A tryptophan on a loop of the target was the landmark of this site, and the starting design gathered several side chains around it. The target was the riboflavin biosynthesis protein RibD from an Actinomycetes bacterium, possibly just one domain of it, and the binder was a three-helix miniprotein of 66 residues. All structures and outcomes here were computed, not measured.

Target sequence: MTIRTRMCMSLDGYVTTADGWPVQLADPTFVPGQSHGFPEFQESCEAVLMGRTTFEPALGADRWPWPNLDAFVLCSHRPSGTPDHVVTDSDPDRLLEKVRAANRGGDVHLVGGPRTIETFRALGALDKLGLIVLPLLAGDGMRLTPSVSQDAGLKLEAERALPEGAVEIVYACV

Starting binder: GNIAFFFNDLLNELEKELGKERIKEIYEIIFDFRAAGKTGAQADELLEMLFEKADKLEKEMEEEKR

A model of the two together, with the target as the first chain:
């Protein structure tokens, strides 16, 4: 089981635009339908792990974003209307235990947001930091790691050039 | 809540349903919504528009197969 991210990031470290959109929407080279290998990544995953603010918009959706994936949500209380198959917990250690107990050998996509990513990284639960670095200086927005209490080392595991000047980088978290 | 972090998950599922050509029409709605000054925090309005469009496109695709 590998808990890992896969998200676009501007060269200057932003994962959203200043107005709260995924940062790739600000990239002038962005091509509609450009997935940067996301379908292949998601096929290796059996579960998603996320915070409440990332999860909440899915509750009003007519189409479920995670068919055929287990869903785990870190939240202070279970949101009204949460489907029965979604596992929630307010305690990140307990939620992580539930993720591990349900795992059958596939990967876990740590969807976000940045605070939730940092929560699980700080627990030593984030195994791989996967990024699509865009040829973009965003200048503002939400940072990938808005707060890190001490230096955190990374080990380069893989890199690959992608179309339109993007670079996939995978770091192992140490 | 904000749609930004499950955006790729959502678009991946819609592309599976609509295909590579029709998904471009979904992105047009997203770009127009943002250009109108709306934000990722207005997720309910956006998702309603996207799913209404996706339903229309799927219906058109079924009719084209006849």
């Amino acid at each position: 089981m590998t808990i890992r991210t896969r998200m676009c990031m501007s060269l200057d470290g932003y994962v959203t635009t200043a107005d709260g959109w995924p940062v790739q929407l600000a990239d002038p080279t962005f091509v509609p339908g450009q997935s940067h290998g996301f379908p292949e990544f998601q096929e290796s995953c059996e579960a998603v792990l996320m915070g409440r603010t990332t999860f909440e918009p899915a509750l009003g959706a007519d189409r479920w974003p995670w068919p055929n994936l287990d869903a785990f949500v870190l939240c202070s209380h279970r949101p009204s209307g949460t489907p029965d198959h979604v596992v929630t917990d307010s305690d990140p250690d307990r939620l992580l235990e539930k993720v591990r107990a349900a795992n059958r050998g596939g990967d876990v996509h740590l969807v976000g947001g940045p605070r939730t990513i940092e929560t699980f990284r700080a627990l030593g639960a984030l195994d791989k930091l996967g990024l699509i670095v865009l040829p973009l200086l965003a200048g503002d927005g939400m940072r990938l790691t808005p707060s890190v209490s001490q230096d955190a080392g990374l080990k380069l595991e893989a890199e690959r050039a992608l179309p339109e000047g993007a670079v996939e980088i995978v770091y192992a978290c140490v | 809540g904000n749609i930004a972090f499950f955006f790729n998950d959502l678009l991946n599922e819609l592309e599976k349903e609509l295909g590579k050509e029709r998904i471009k029409e979904i992105y047009e709605i997203i770009f127009d919504f943002r250009a109108a000054g709306k934000t990722g925090a207005q997720a309910d309005e956006l998702l309603e528009m996207l799913f209404e469009k996706a339903d229309k496109l799927e219906k058109e695709m079924e009719e084209e197969k006849r």

The binder's first helix laid Phe5 and Phe6 against the target, its second covered that tryptophan, Trp21, and its third reached the target's Arg63. Each mutant was compared with the baseline, the best design up to that point.

The Glu13Tyr and Gly40Ala mutant was predicted to be an improvement. The binder's Glu13 had touched only the target's Pro67, whereas tyrosine also lay against Pro65 and Arg63, plausibly because a flat ring suits proline surfaces. In a binder loop, Ala40 packed against the target's Gly20 and Trp21 and made a backbone hydrogen bond with Asp19, all of which glycine had merely grazed. Either substitution could have been responsible, and both entered the baseline.

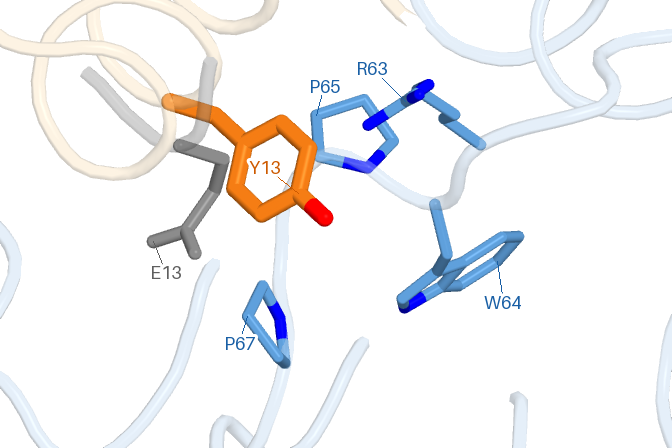
Glu13Tyr beside the target's Arg63, Trp64, Pro65 and Pro67, with the old side chain gray, the new one orange and target residues blue. Throughout, dashed lines are the polar contacts of just the one model drawn; the discussion ignores those that don't recur across predictions.

What Phe33Met and Ala40Gly did, in the model, was weaken binding. Methionine in the second helix lost the phenylalanine's contact with the target's Trp21. Gly40 kept the backbone bond to the target's Asp19 but no longer packed on Gly20 or Trp21. Both substitutions thus uncovered the tryptophan, a likely reason for the loss, and neither was kept.

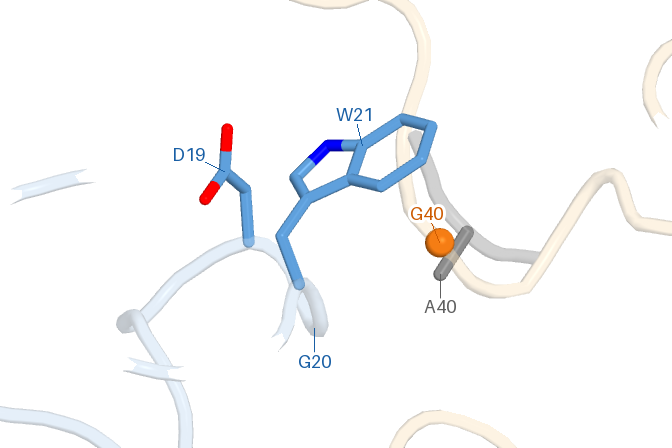
Ala40Gly with the target's Asp19, Gly20 and Trp21.

For Phe5Leu with Leu14Phe, the model expected binding to fall. The binder's Phe5 had filled a pocket lined by the target's Met7, Val15, Thr16, Thr54, Gly112, Gly113, Pro114 and Met142, and the smaller leucine reached only the glycines. Binder position 14 just brushed the target's Arg63 either way, so the underfilled pocket seemed the likelier cause. The baseline stood.

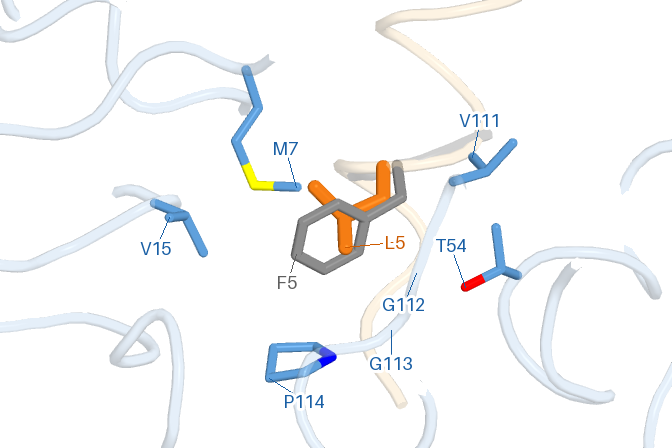
Phe5Leu among the target's Met7, Val15, Thr54, Gly112, Gly113 and Pro114.

The predicted outcome for Tyr27Ser and Asp55Glu was a loss against the baseline. In the second helix, Tyr27 had spanned the target's Leu25, Phe30 and Pro32, a nonpolar patch of which serine touched only Pro32. In the third, Glu55 kept aspartate's charge but lost its salt bridge to the target's Arg63. The binder's Lys20 also let go of the target's Gly33 backbone. The pair was dropped.

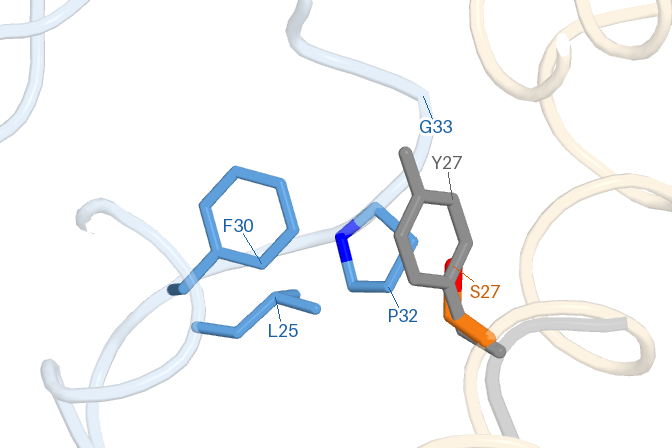
Tyr27Ser facing the target's Leu25, Phe30, Pro32 and Gly33.

Our calculations indicated that Phe6Met with Arg34Ile was neutral toward complex formation, so the baseline stayed. Met6 covered the same target residues as phenylalanine, Pro57, Ala58, Pro65 and Trp66, and added Thr54, suggesting that a flexible hydrophobic chain could serve there. The binder's Ile34 stayed on the target's Trp21 but gave up arginine's salt bridge to Asp19 and hydrogen bond to the Leu25 backbone.

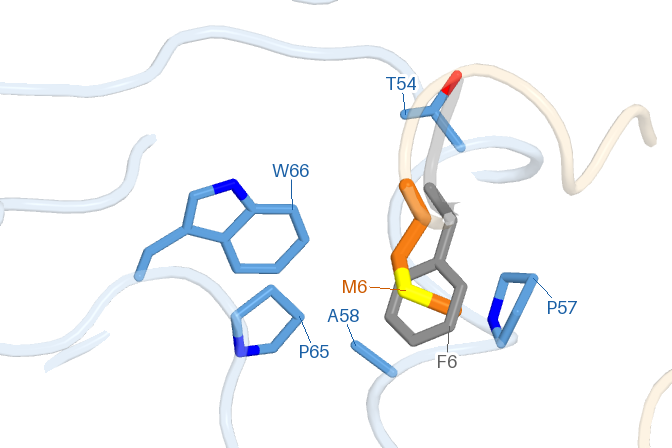
Phe6Met against the target's Thr54, Pro57, Ala58, Pro65 and Trp66.

As for Asn2His and Asp9His, the binder was predicted to end up binding worse. Its His2 touched the target's Met142 but lost the backbone hydrogen bond to Thr54. Its His9 kept aspartate's contacts with the target's Trp66 and Val111 and added Phe38, His109 and a hydrogen bond to Gln42. Burying a bulkier polar group may have carried a cost, but the contacts did not settle the cause. Neither histidine was retained.

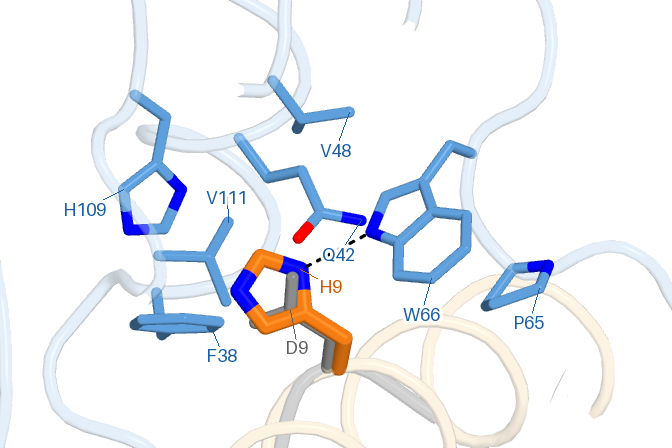
Asp9His among the target's Phe38, Gln42, Trp66, His109 and Val111.

The Asn12Ala and Phe51Asp mutant was judged inconsequential for predicted binding and was set aside. In the first helix, Ala12 still touched the target's Phe38 and Pro39. In the third, Asp51 exchanged the ring's packing on the target's Ala61 and Arg63 for a salt bridge with that arginine, while sitting close to the like-charged Asp62. Attraction and repulsion may have roughly balanced.

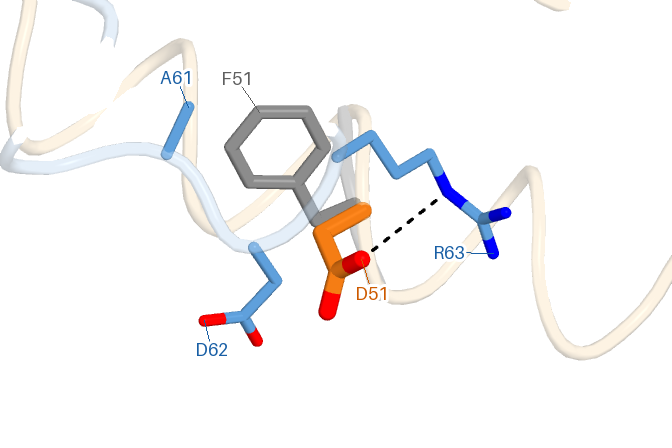
Phe51Asp beside the target's Ala61, Asp62 and Arg63.

What Tyr27Arg and Leu47Ala did was reduce predicted binding sharply, and both were discarded. The binder's Arg27 hydrogen-bonded to the target's backbone at Pro28 and Phe30 and touched Val31 and Pro32, but no longer packed on Leu25 or Phe30. As with serine, a polar replacement seemed a poor match for this patch, and the binder's Lys20 again lost the target's Gly33. Leu47 had hardly touched the target, though trimming it might have loosened the binder's own core.

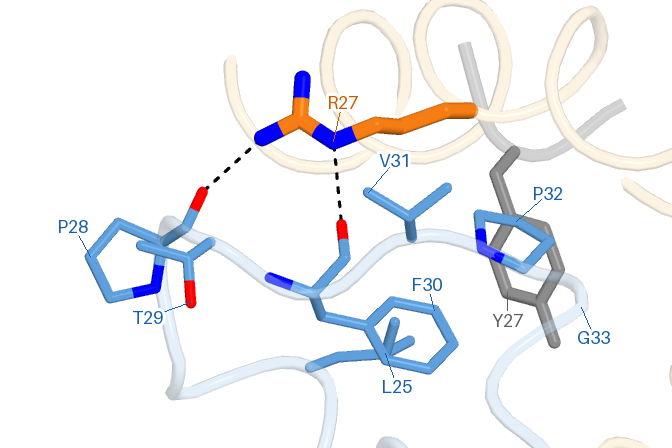
Tyr27Arg with the target's Leu25, Pro28, Phe30, Val31 and Pro32.

For Asp9Asn with Asn12Met, the model expected binding to hold, leaving the baseline in place. The binder's Asn9, close to aspartate in shape, kept the hydrogen bond to the target's Trp66 and added one to Gln42, so the negative charge appeared dispensable. The binder's Met12 stayed on the target's Phe38 but left Pro39.

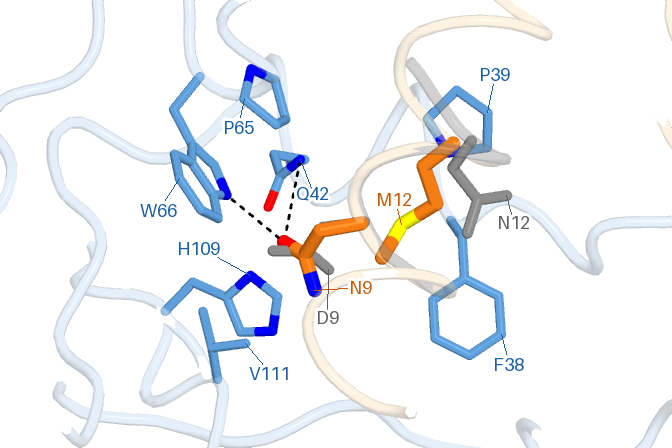
Asp9Asn and Asn12Met near the target's Phe38, Pro39, Gln42 and Trp66.

The computed outcome for Ala54Leu and Glu58Leu was a wash, and neither was adopted. Both sat in the third helix near the target's Arg63, where Leu54 gained packing and Leu58 forfeited glutamate's salt bridge. The two effects might have canceled, or both might have been small.

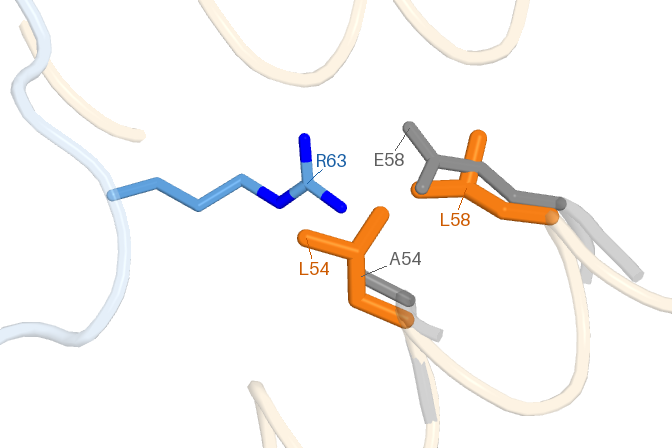
Ala54Leu and Glu58Leu beside the target's Arg63.

Our calculations indicated that Leu14Ala with Lys24Glu disfavored complex formation, so the baseline was unchanged. The direct contacts explained little: the binder's Leu14 had only skimmed the target's Arg63, and position 24 touched the target's Pro32 with either charge. However, the binder's Tyr13 slipped off the target's Arg63 and its Lys20 off Gly33, hinting at a shift in how the helices sat.

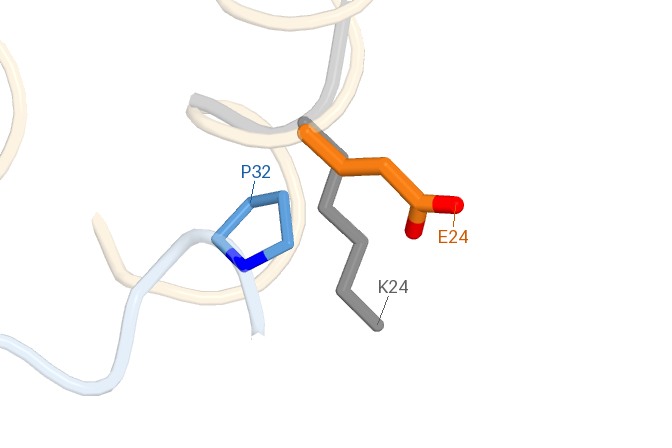
Lys24Glu next to the target's Pro32.

As for Ile3Arg and Lys24Leu, the binder was expected to bind about as well as before, and neither was taken forward. Its position 3 still lay on the target's Pro57, and its position 24 on Pro32. Arginine and lysine both have hydrocarbon stems, which probably let them trade places with nonpolar residues at such contacts.

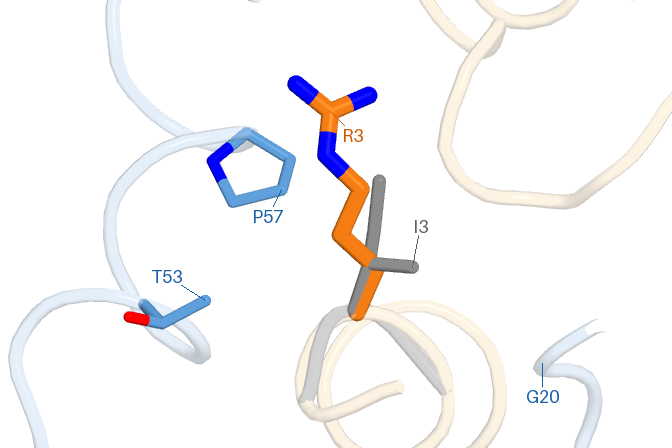
Ile3Arg near the target's Gly20, Thr53 and Pro57.

The Tyr13Phe and Ala54Val mutant made little predicted difference and did not replace the baseline. The binder's Phe13 lost the target's Arg63 but held Pro65 and Pro67, suggesting that the ring mattered more than the hydroxyl. Its Val54, like alanine, scarcely reached the target's Arg63.

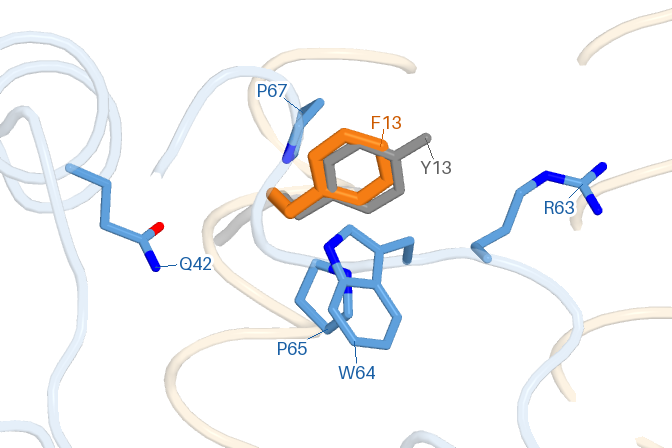
Tyr13Phe with the target's Arg63, Trp64, Pro65 and Pro67.

What Thr39Ile and Phe51Leu did, by prediction, was lower binding, and the pair was rejected. The binder's Leu51 kept the target's Ala61 and Arg63 but lost Asp62, and unlike aspartate it offered no salt bridge in return. In the binder's loop, Ile39 still touched the target's Asp19, now setting a wholly nonpolar side chain against a charge. Either could have been the cause.

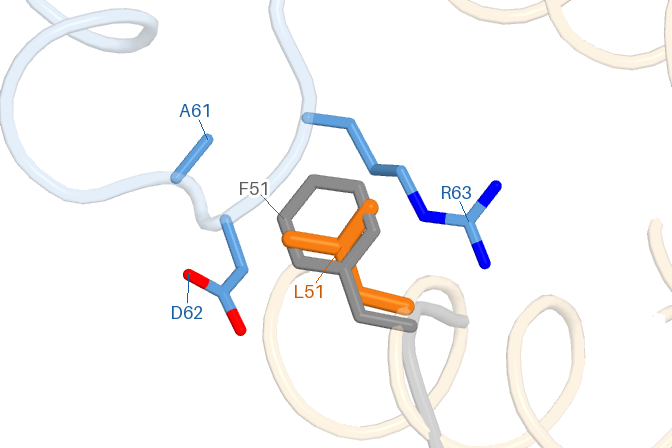
Phe51Leu beside the target's Ala61, Asp62 and Arg63.

For Asn2Gly with Arg34Ile, the model expected binding to rise, and both joined the baseline. The binder's Gly2 hydrogen-bonded through its backbone to the target's Thr53 as well as Thr54, and its Phe5 gained the target's Val111. Losing a side chain may have let the tip of the helix settle closer. Ile34 again kept only the target's Trp21. Its earlier appearance in a neutral mutant pointed toward the glycine, although neither substitution was tested alone.

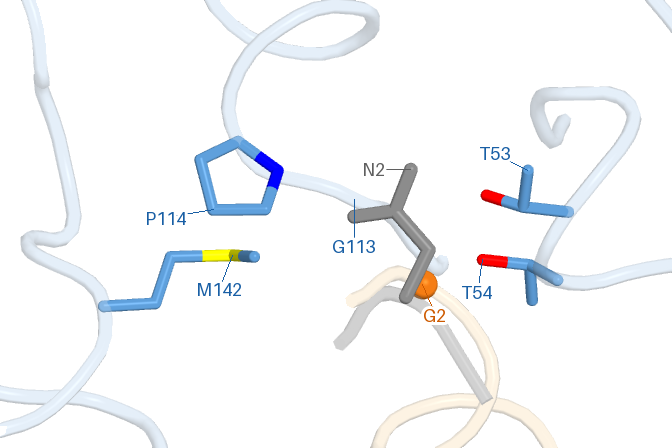
Asn2Gly near the target's Thr53, Thr54, Gly113, Pro114 and Met142.

The predicted outcome for Lys24Ala and Phe51Asp, against this new baseline, was a draw, and neither was kept. Binder position 24 had only a glancing contact with the target's Pro32, before and after. Asp51 again formed a salt bridge with the target's Arg63 and added backbone-mediated hydrogen bonds with Asp62 and Arg63, perhaps offsetting the lost ring and the nearby like charge.

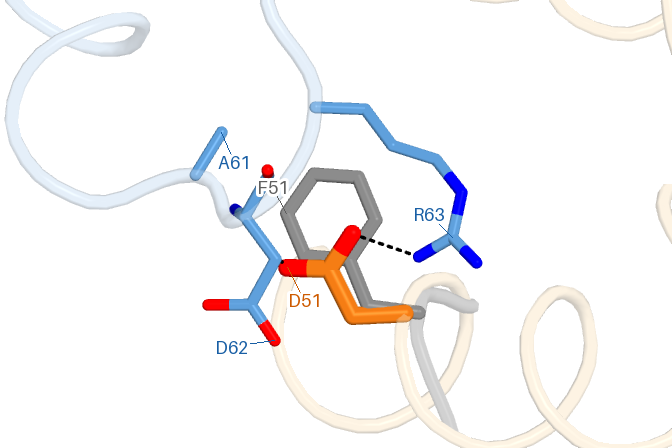
Phe51Asp with the target's Ala61, Asp62 and Arg63.

The best design overall carried Asn2Gly, Glu13Tyr, Arg34Ile and Gly40Ala. It was predicted to bind better than the starting design, with a confidently modelled interface.

Final binder: GGIAFFFNDLLNYLEKELGKERIKEIYEIIFDFIAAGKTAAQADELLEMLFEKADKLEKEMEEEKR

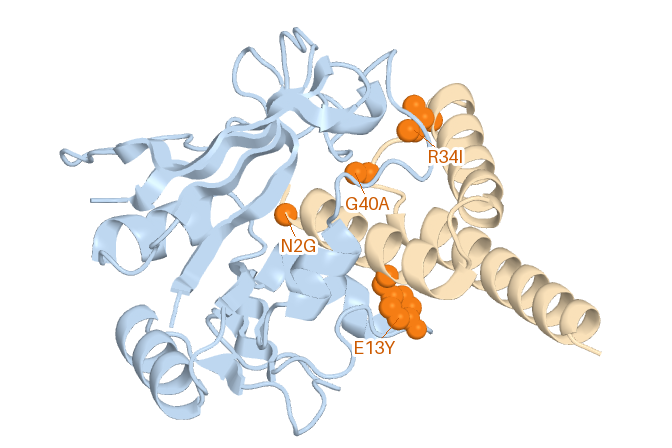
The whole final complex, with the target pale blue, the binder pale orange and the side chains that differ from the start as orange spheres.

Because substitutions came in pairs, the lessons for single positions remained inferences. The predictions favored aromatic rings on the target's nonpolar surfaces: binder Phe5 in the pocket by Met7 and Pro114, Tyr27 across Leu25, Phe30 and Pro32, and tyrosine or phenylalanine at 13 over Pro65 and Pro67. They also favored covering the target's Trp21 with binder Phe33 and Ala40, with isoleucine acceptable at 34.

Along the binder's first helix, they favored glycine at 2, phenylalanine or methionine at 6, and aspartate or asparagine at 9 to hydrogen-bond with the target's Trp66. Near the target's Arg63, they favored keeping binder Asp55, with phenylalanine or aspartate at 51. Binder positions 3, 12, 54 and 58 looked tolerant, as did 24 apart from a doubt over glutamate. The substitutions to avoid, on these predictions, were a smaller side chain at 5, serine or arginine at 27, methionine at 33 and, less certainly, histidine at 2 or 9, leucine at 51, isoleucine at 39, or replacing Leu14 or Leu47.